Engineer: The target is a putative pre-16S rRNA nuclease from a candidate division WOR-3 bacterium: MIPHCWEHTILPMKKERFGRVLAVDYGKKRVGLAWSDEMRLVVTPLKAFDNDETLMQRLISLIKENNVTEVVFGIPIRMSGEEGEIAEEIREFAHELSKRVPGVVVDFFDESLTSKDAETLFRAKHGRHPVGKKDKYLVDSYSAAILLEEFLRRDEDF

The starting nanobody, numbered sequentially along its chain, is: QVQLVESGGGLVQAGGTLKLSCAASGSTSGVNVMAWYRQAPGKQRELVASILSNGRTKYADSVKGRFTISKDNAENTLYLRMNSLKPEDTAVYYCKAEELSYDSRADYWGQGTQVTVSS

Here is the predicted structure of the unmutated complex.
């Protein structure tokens, strides 16, 4: 019988959270993006990407070129069955990403925990409803920024 | 576009105090984060402290309670007051300014100033 000599305190595997966080609002057609500064105090939206065969390499480049140390994917838990299929796609994509950028933490954030709406933010900033393709990409960017703000808010400050 | 010049480094005994300065010049209106980093020999560069344009600050655990970051907006100068210095604080200290806006990021770095803490 082996007593507790190999049992270590199971405190979180989480390290101190330094370095840029990239938030990914993964959609079937487009992927909304936002990131933080390296102390994770400022959130800024990024131009959304198309969800096509170039997506993985473009994300890898963004991560490596900008000292991104954590990527958080929004995941639609507690949604309809259609949302269940996208959640599986998100997890599969995130898993592949984690293999390609070793040393970068890949996390998920339950989108049901957000209290803000990207279209509402768009109206507040621009004084109009989003119309057309350019505005849809911007709404996607705002959605990722909202996700990231909520993610960082729930990760108690230092 | 943004130039940063550090000063105030030097040799100090353990337990001592130093105050670093970083004078910023150029087109600084877009800078929303300023920070101090340090790099000890053989180690990776690490974040020490940061300050937002609204005055909010954040510190690495290793320096909390000993170091204070501040900014003089009239002089456009970033400071790091370092108290209770330890030999492990020995490093080159770098000033960084970051502009973060929609789909855009730019970093500006100073040349660094050496801090040496003797036991």
């Amino acid at each position: 019988m082996i007593p507790h000599c190999w049992e270590h305190t199971i405190l979180p595997m989480k390290k101190e959270r330094f370095g840029r966080v990239l938030a990914v609002d993964y959609g079937k057609k487009r992927v909304g993006l936002a990131w933080s500064d390296e102390m994770r105090l400022v959130v800024t939206p990024l131009k959304a990407f198309d969800n096509d065969e170039t997506l993985m390499q473009r994300l890898i480049s963004l991560i490596k070129e900008n000292n991104v140390t954590e990527v958080v994917f929004g995941i639609p838990i507690r949604m309809s069955g259609e949302e269940g299929e996208i959640a599986e796609e998100i997890r599969e994509f995130a898993h592949e990403l984690s293999k390609r950028v070793p040393g970068v933490v890949v996390d998920f954030f339950d989108e049901s925990l957000t209290s803000k709406d990207a279209e509402t933010l768009f109206r507040a900033k621009h004084g109009r409803h989003p119309v057309g393709k350019k505005d849809k990409y911007l709404v996607d960017s705002y959605s990722a920024a909202i996700l990231l703000e909520e993610f960082l808010r729930r990760d108690e400050d230092f | 576009q943004v130039q940063l010049v550090e000063s105030g480094g030097g040799l100090v005994q353990a337990g001592g105090t130093l105050k670093l300065s970083c004078a910023a010049s150029g087109s600084t209106s877009g800078v929303n984060v300023m920070a101090w980093y340090r790099q000890a020999p053989g180690k990776q560069r690490e974040l020490v402290a940061s300050i937002l344009s609204n005055g909010r600050t954040k510190y690495a655990d290793s320096v909390k309670g000993r170091f204070t970051i501040s900014k003089d907006n009239a002089e456009n100068t970033l400071y790091l007051r370092m108290n209770s210095l330890k030999p492990e604080d020995t490093a080159v200290y770098y000033c960084k300014a970051e502009e973060l806006s929609y789909d855009s990021r730019a970093d500006y770095w100073g040349q660094g100033t050496q801090v040496t803490v003797s036991s």

Analyst: All structures and binding outcomes here are computed rather than measured.

Engineer: The first trial is D107Y. The binder's D107, in CDR3, has no lasting contact with the target. Would the mutation strengthen the grip?

Analyst: No, the predicted grip is much weaker, with no reliable binding pose. Since the aspartate has no contact to lose, the contacts don't explain this.

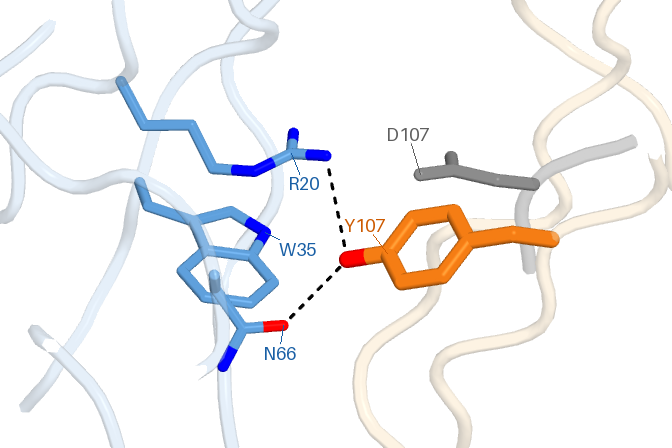
D107Y near target R20, W35 and N66, with the old side chain gray, the new one orange and target residues blue. Each close-up shows one of several predicted models, with close polar atoms joined by dashes; the text follows the consensus of the predictions, so the two can differ.

Engineer: Next is K58V/Y59F/K96N/L100E. In CDR2, K58 hydrogen-bonds to the backbone of target M39 and lies against M39 and L41, while Y59 grazes M39. In CDR3, K96 forms a salt bridge with target E38 near the like-charged R20, and L100 rests on target D37 and T44. Does this bind more tightly or more loosely than the running best?

Analyst: Far more loosely, by prediction, and without a dependable pose. Losing the polar contacts of the lysines may hurt, but no single mutation can be blamed.

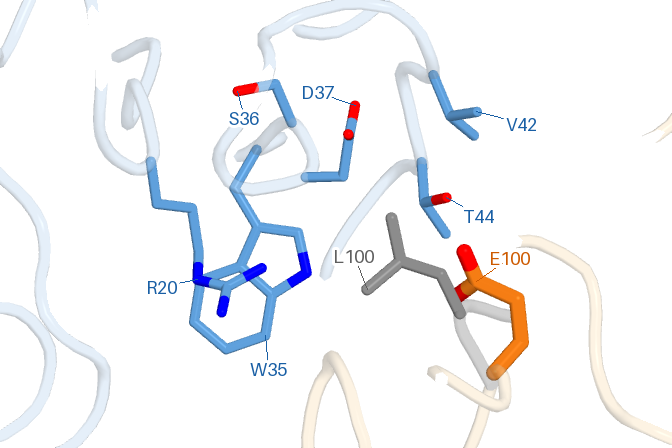
L100E, overlaid on the earlier pose, with target R20, W35, D37 and T44.

Engineer: How would N54G/E98L/S101D/R105Y change engagement? N54 in CDR2 has no steady partner. In CDR3, E98 pairs with target R20, S101 brushes target T44 and P45, and R105 lies against target R20, W35 and N66, hydrogen-bonding to N66.

Analyst: Modelled engagement weakens sharply, and no clear placement emerges. Leucine cannot balance the charge of target R20, which is one possible cause among several.

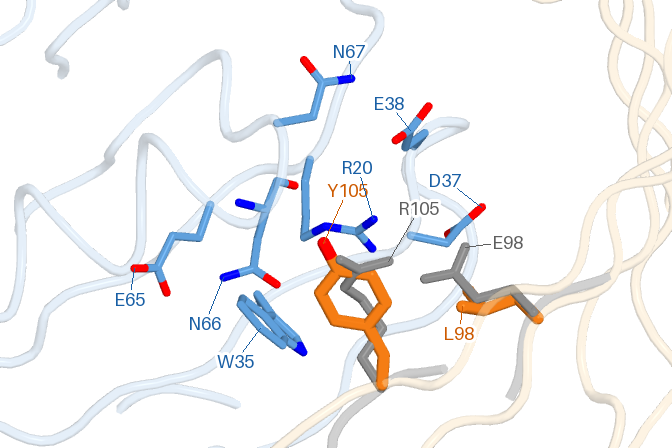
R105Y/E98L, overlaid on the earlier pose, with target R20, W35 and N66.

Engineer: Tell me what E98N alone does to affinity, given E98's salt bridge with target R20.

Analyst: It greatly lowers predicted affinity and leaves the pose uncertain. This design may depend on E98 to offset target R20, which has the binder's positive K96 and R105 close by.

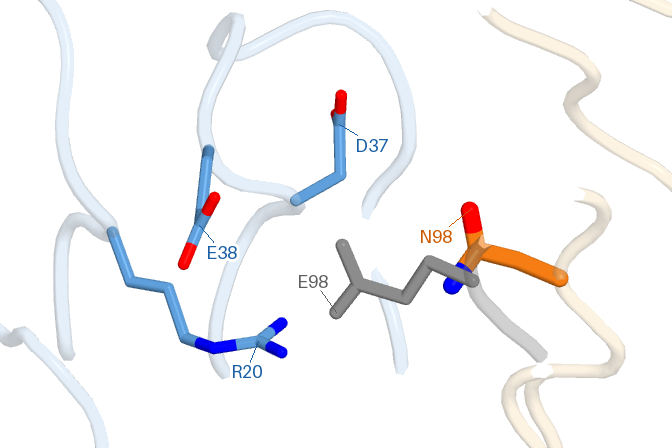
E98N with target R20, D37 and E38.

Engineer: Y102 in CDR3 lies across target P45, L46, K47 and L138. Would Y102V strengthen the grip?

Analyst: No, the computed grip is far weaker, with no trustworthy pose. Valine is probably too short to cover the patch that the aromatic ring spans.

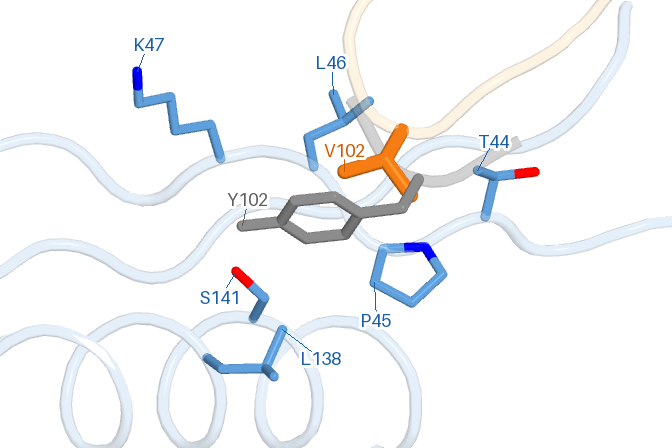
Y102V with target P45, L46, K47 and L138.

Engineer: L52 in CDR2 sits against target L41 and V42. Does L52V bind more tightly or more loosely?

Analyst: More tightly, by prediction, so it becomes the running best. V52 keeps both hydrophobic partners, while the binder's framework L47 gains contact with target E38, and its L100 with target W35. The shorter side chain may let the surfaces settle closer.

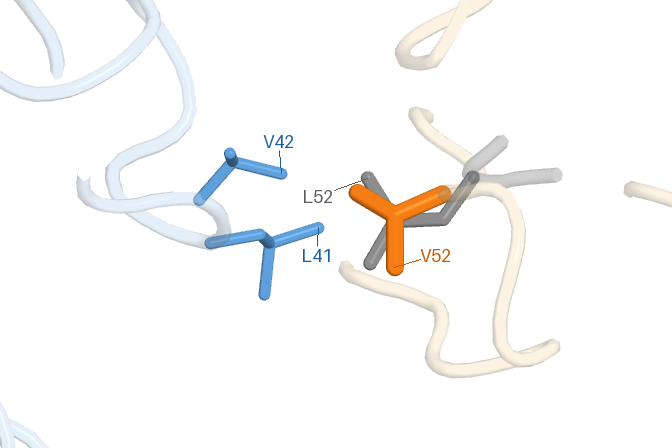
L52V with target L41 and V42.

Engineer: On that design, Y59 skims target E16 and F18, and L100 touches target W35, S36, D37, V42 and T44. How would Y59H/L100D change engagement?

Analyst: It strengthens modelled engagement, and both mutations carry forward. D100 forms a salt bridge with target R20, hydrogen-bonds to W35 and sits against W35 and T44. H59 only grazes target F18 and M39. Elsewhere, the binder's Y102 reaches target S141 and its K96 no longer crowds R20, though its V33 and D103 lose packing against target V42 and K47 respectively. An acid beside the arginine is a plausible reason, but neither mutation is tested alone.

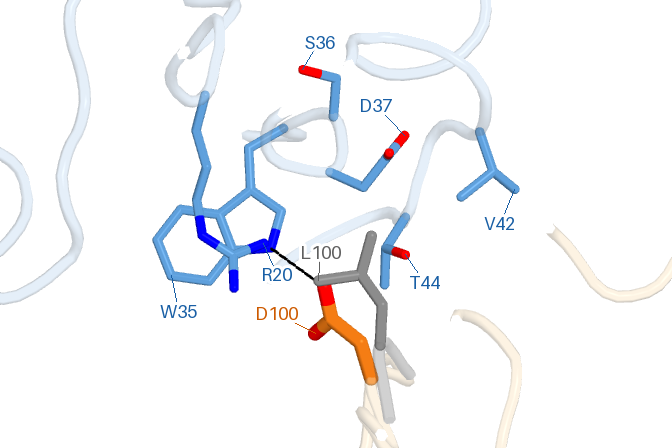
L100D with target R20, W35 and T44.

Engineer: Tell me what S50Y/R56N/E98L/Y102V does to affinity. In CDR2, S50 touches target M39, while R56 hydrogen-bonds to the backbone of target L41 and forms a salt bridge with E156. E98 still pairs with target R20, and Y102 covers its patch.

Analyst: Predicted affinity drops steeply, with no settled pose. Y102V is already costly alone in the starting design, and removing the charges of R56 and E98 could add to that.

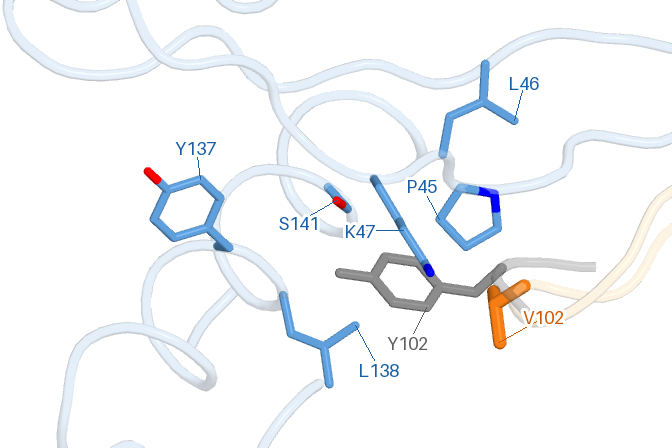
Y102V, overlaid on the earlier pose, with target P45, L46, K47, L138 and S141.

Engineer: Would Y102W strengthen the grip? The tyrosine contacts target P45, L46, K47, L138 and S141.

Analyst: No, the predicted grip is much weaker. W102 still lies on target P45, L46, K47 and L138, and its backbone hydrogen-bonds to those of P45 and K47, but the S141 contact disappears. That hardly explains so large a drop, though the bulkier ring may fit less well.

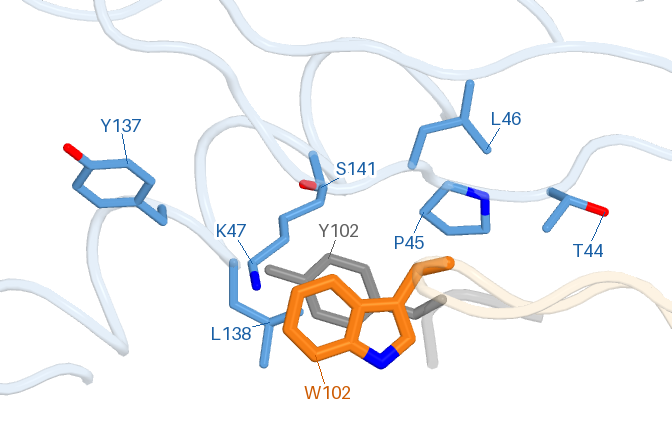
Y102W with target P45, L46, K47, L138 and S141.

Engineer: Now N32Y/T57P/H59T/Y102L. N32 in CDR1 brushes target V42 and T44, T57 in CDR2 brushes target L41, and H59 brushes target F18 and M39. Y102 sits as before. Tighter or looser than the running best?

Analyst: Far looser in the prediction, which finds no convincing placement. Leucine may be a poor substitute for the flat ring, and proline could distort the CDR2 backbone, but the effects can't be separated.

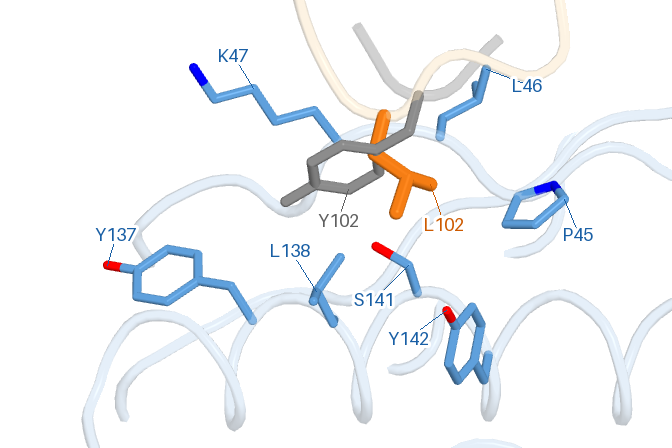
Y102L with target P45, L46, K47, L138 and S141.

Engineer: How would V52L/E98Q/Y102T/R105G change engagement? V52 touches target L41 and V42, E98 pairs with target R20, Y102 covers the patch around target L138, and R105 now rests on target W35.

Analyst: Computed engagement weakens greatly, and the pose is unresolved. The variant undoes the favorable L52V and strips bulk from CDR3, and either could contribute.

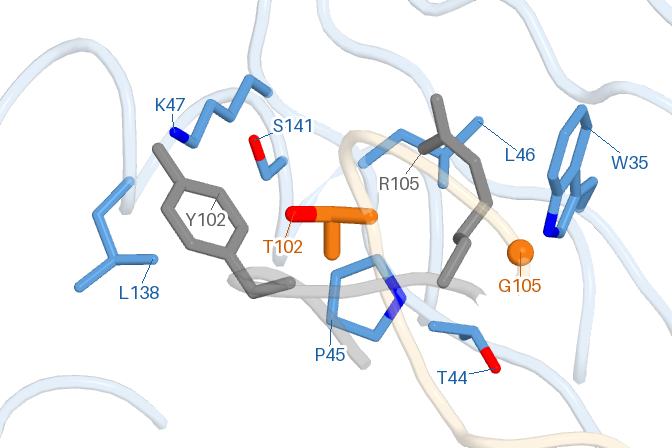
Y102T/R105G, overlaid on the earlier pose, with target W35, P45, K47 and L138.

Engineer: Tell me what R56N/K58F/E98W/D100S does to affinity. R56 holds target L41 and E156. K58 now forms a salt bridge with target E16 and lies on M39 and L41. E98 and D100 both pair with target R20, and D100 also contacts W35 and T44.

Analyst: It lowers predicted affinity a great deal, leaving no reliable pose. Every mutation removes a charge that has an opposite partner on the target, so the loss is probably shared.

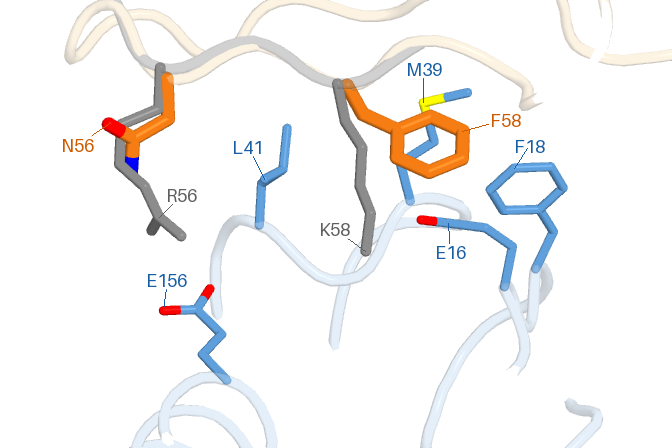
K58F/R56N, overlaid on the earlier pose, with target E16, M39, L41 and E156.

Engineer: E98N comes up again, this time on the running best with V52, H59 and D100. E98 still has its salt bridge with target R20. Would the mutation strengthen the grip?

Analyst: No, predicted binding stays roughly where it is, and the running best keeps E98. N98 only grazes target R20. The binder's D100 loses its hydrogen bond to target W35, while Y102 gains a backbone hydrogen bond with target K47. D100 probably now supplies the charge that R20 needs, which would explain why the same mutation is so costly in the starting design.

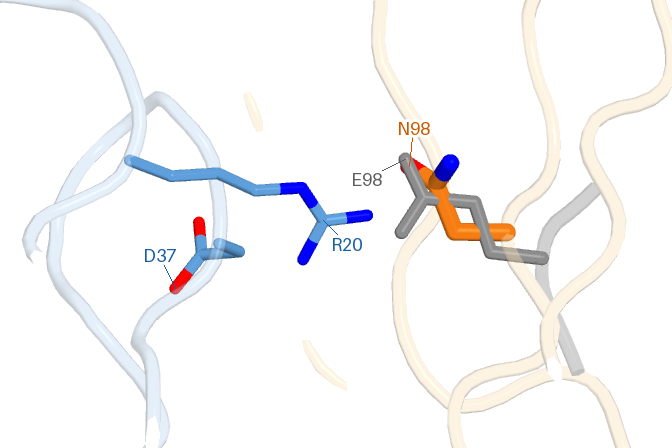
E98N with target R20 and D37.

Engineer: R56 hydrogen-bonds to the backbone of target L41 and pairs with E156. Does R56Y bind more tightly or more loosely?

Analyst: Much more loosely, by prediction. Y56 makes only glancing contact with target L41, and both polar interactions vanish. This spot seems to suit arginine's long, positive, hydrogen-bond-donating side chain.

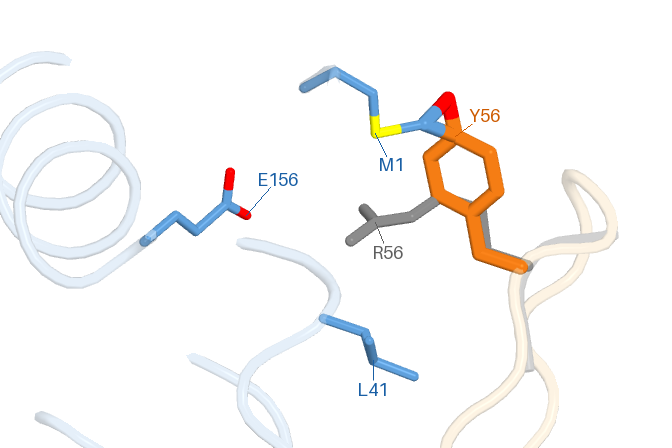
R56Y with target M1, L41 and E156.

Engineer: How would R56Y/Y102F change engagement? R56 has those same partners, and Y102 spans target P45, L46, K47, L138 and S141.

Analyst: Modelled engagement is far weaker, with no dependable placement. R56Y alone already causes a large loss, so this says little about whether the tyrosine's hydroxyl matters.

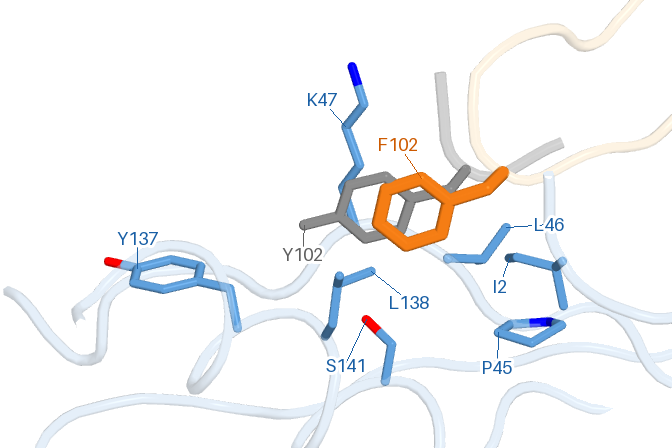
Y102F with target P45, L46, K47, L138 and S141.

Engineer: Tell me what T57N/E98N/R105H/D107Y does to affinity. T57 skims target L41, E98 pairs with target R20, R105 rests on target W35, and D107 has no steady partner.

Analyst: It raises predicted affinity, and the whole set enters the running best. Y107 lies against target R20 and N66 and hydrogen-bonds to both. H105 touches target W35 and N66, hydrogen-bonding to N66. N98 hydrogen-bonds to target E38, while N57 still only skims L41. Again, Y102 gains the backbone bond with target K47 and D100 loses its bond to W35.

The new network around target R20 and N66 probably helps, though no one mutation can take the credit. D107Y alone is strongly unfavorable in the starting design, so the tyrosine's value appears to depend on its neighbors.

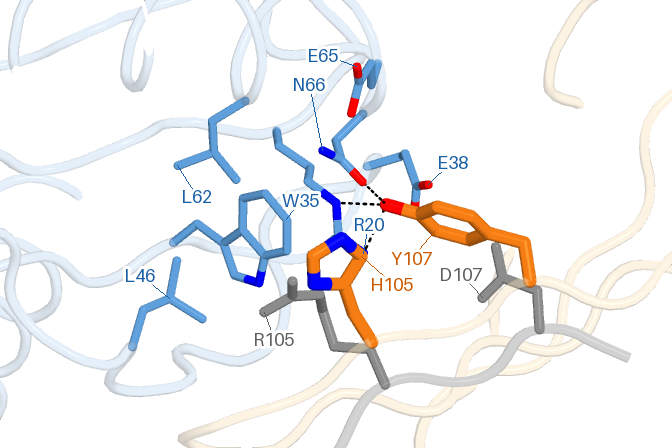
R105H/D107Y with target R20, W35, E38 and N66.

Engineer: Would S50I/K96L/S101I/Y102M strengthen that design's grip? S50 touches target M39, K96 pairs with target E38, and S101 brushes target T44, P45 and L46. Y102 lies on target L46, K47, L138 and S141, with its backbone bond to K47.

Analyst: No, the predicted grip is far weaker, and the pose shifts. I50 still touches target M39 and I101 grazes T44, but L96 has no lasting partner. M102 lies on target P45, L46, K47 and L138, without the backbone bond or S141. The binder's framework L47 and A60 leave target F18, and L47 also leaves E38. The added hydrophobic side chains apparently cannot replace the lost polar contacts, though each one's share is unknown.

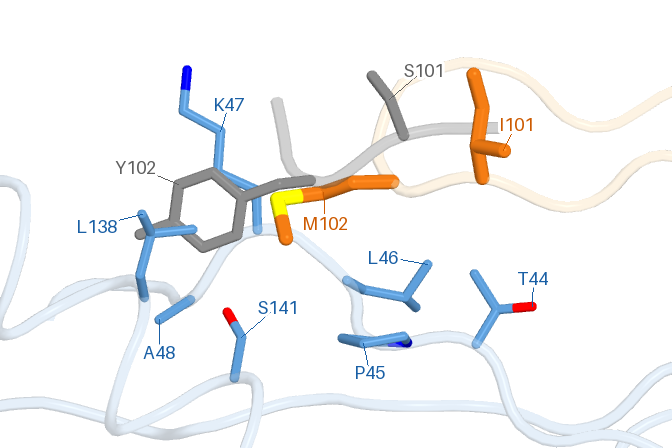
Y102M/S101I with target T44, P45, L46, K47, L138 and S141.

Engineer: Which design is best overall?

Analyst: The one with L52V/T57N/Y59H/E98N/L100D/R105H/D107Y. It is predicted to bind far better than the start, with a confidently modelled interface: QVQLVESGGGLVQAGGTLKLSCAASGSTSGVNVMAWYRQAPGKQRELVASIVSNGRNKHADSVKGRFTISKDNAENTLYLRMNSLKPEDTAVYYCKANEDSYDSHAYYWGQGTQVTVSS

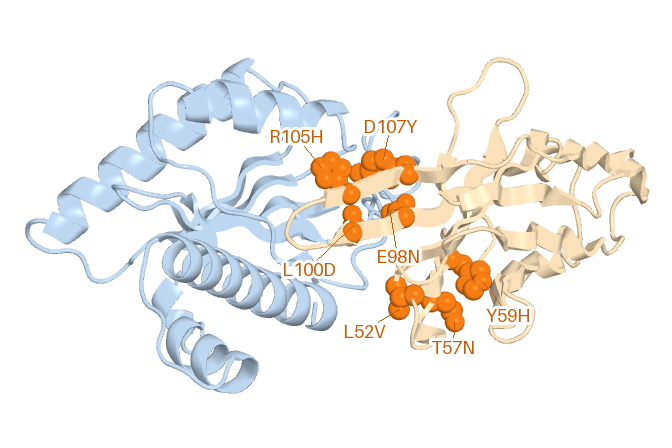
The final complex, with the target pale blue, the binder pale orange and side chains that differ from the start as orange spheres.

Engineer: What does this target want from a binder?

Analyst: The predictions favor matched charges around hydrophobic contacts. Target R20 suits an acidic partner, here the binder's D100. The binder's R56 pairs with target E156 and holds the L41 backbone, while its K96 and N98 meet target E38.

At binder position 102, they favor tyrosine over valine or tryptophan for the patch of target L46, K47, L138 and S141. At 52, compact valine beats leucine against target L41 and V42. The binder's L47, S50, K58 and A60 together cover target F18, M39 and L41. H105 and Y107, as part of their set of mutations, offer rings that can both pack and hydrogen-bond around target N66.

The predictions argue against replacing Y102 or R56, leaving target R20 without an acid, and removing several paired charges at once. They also caution against assuming that a mutation behaves the same way once its neighbors change.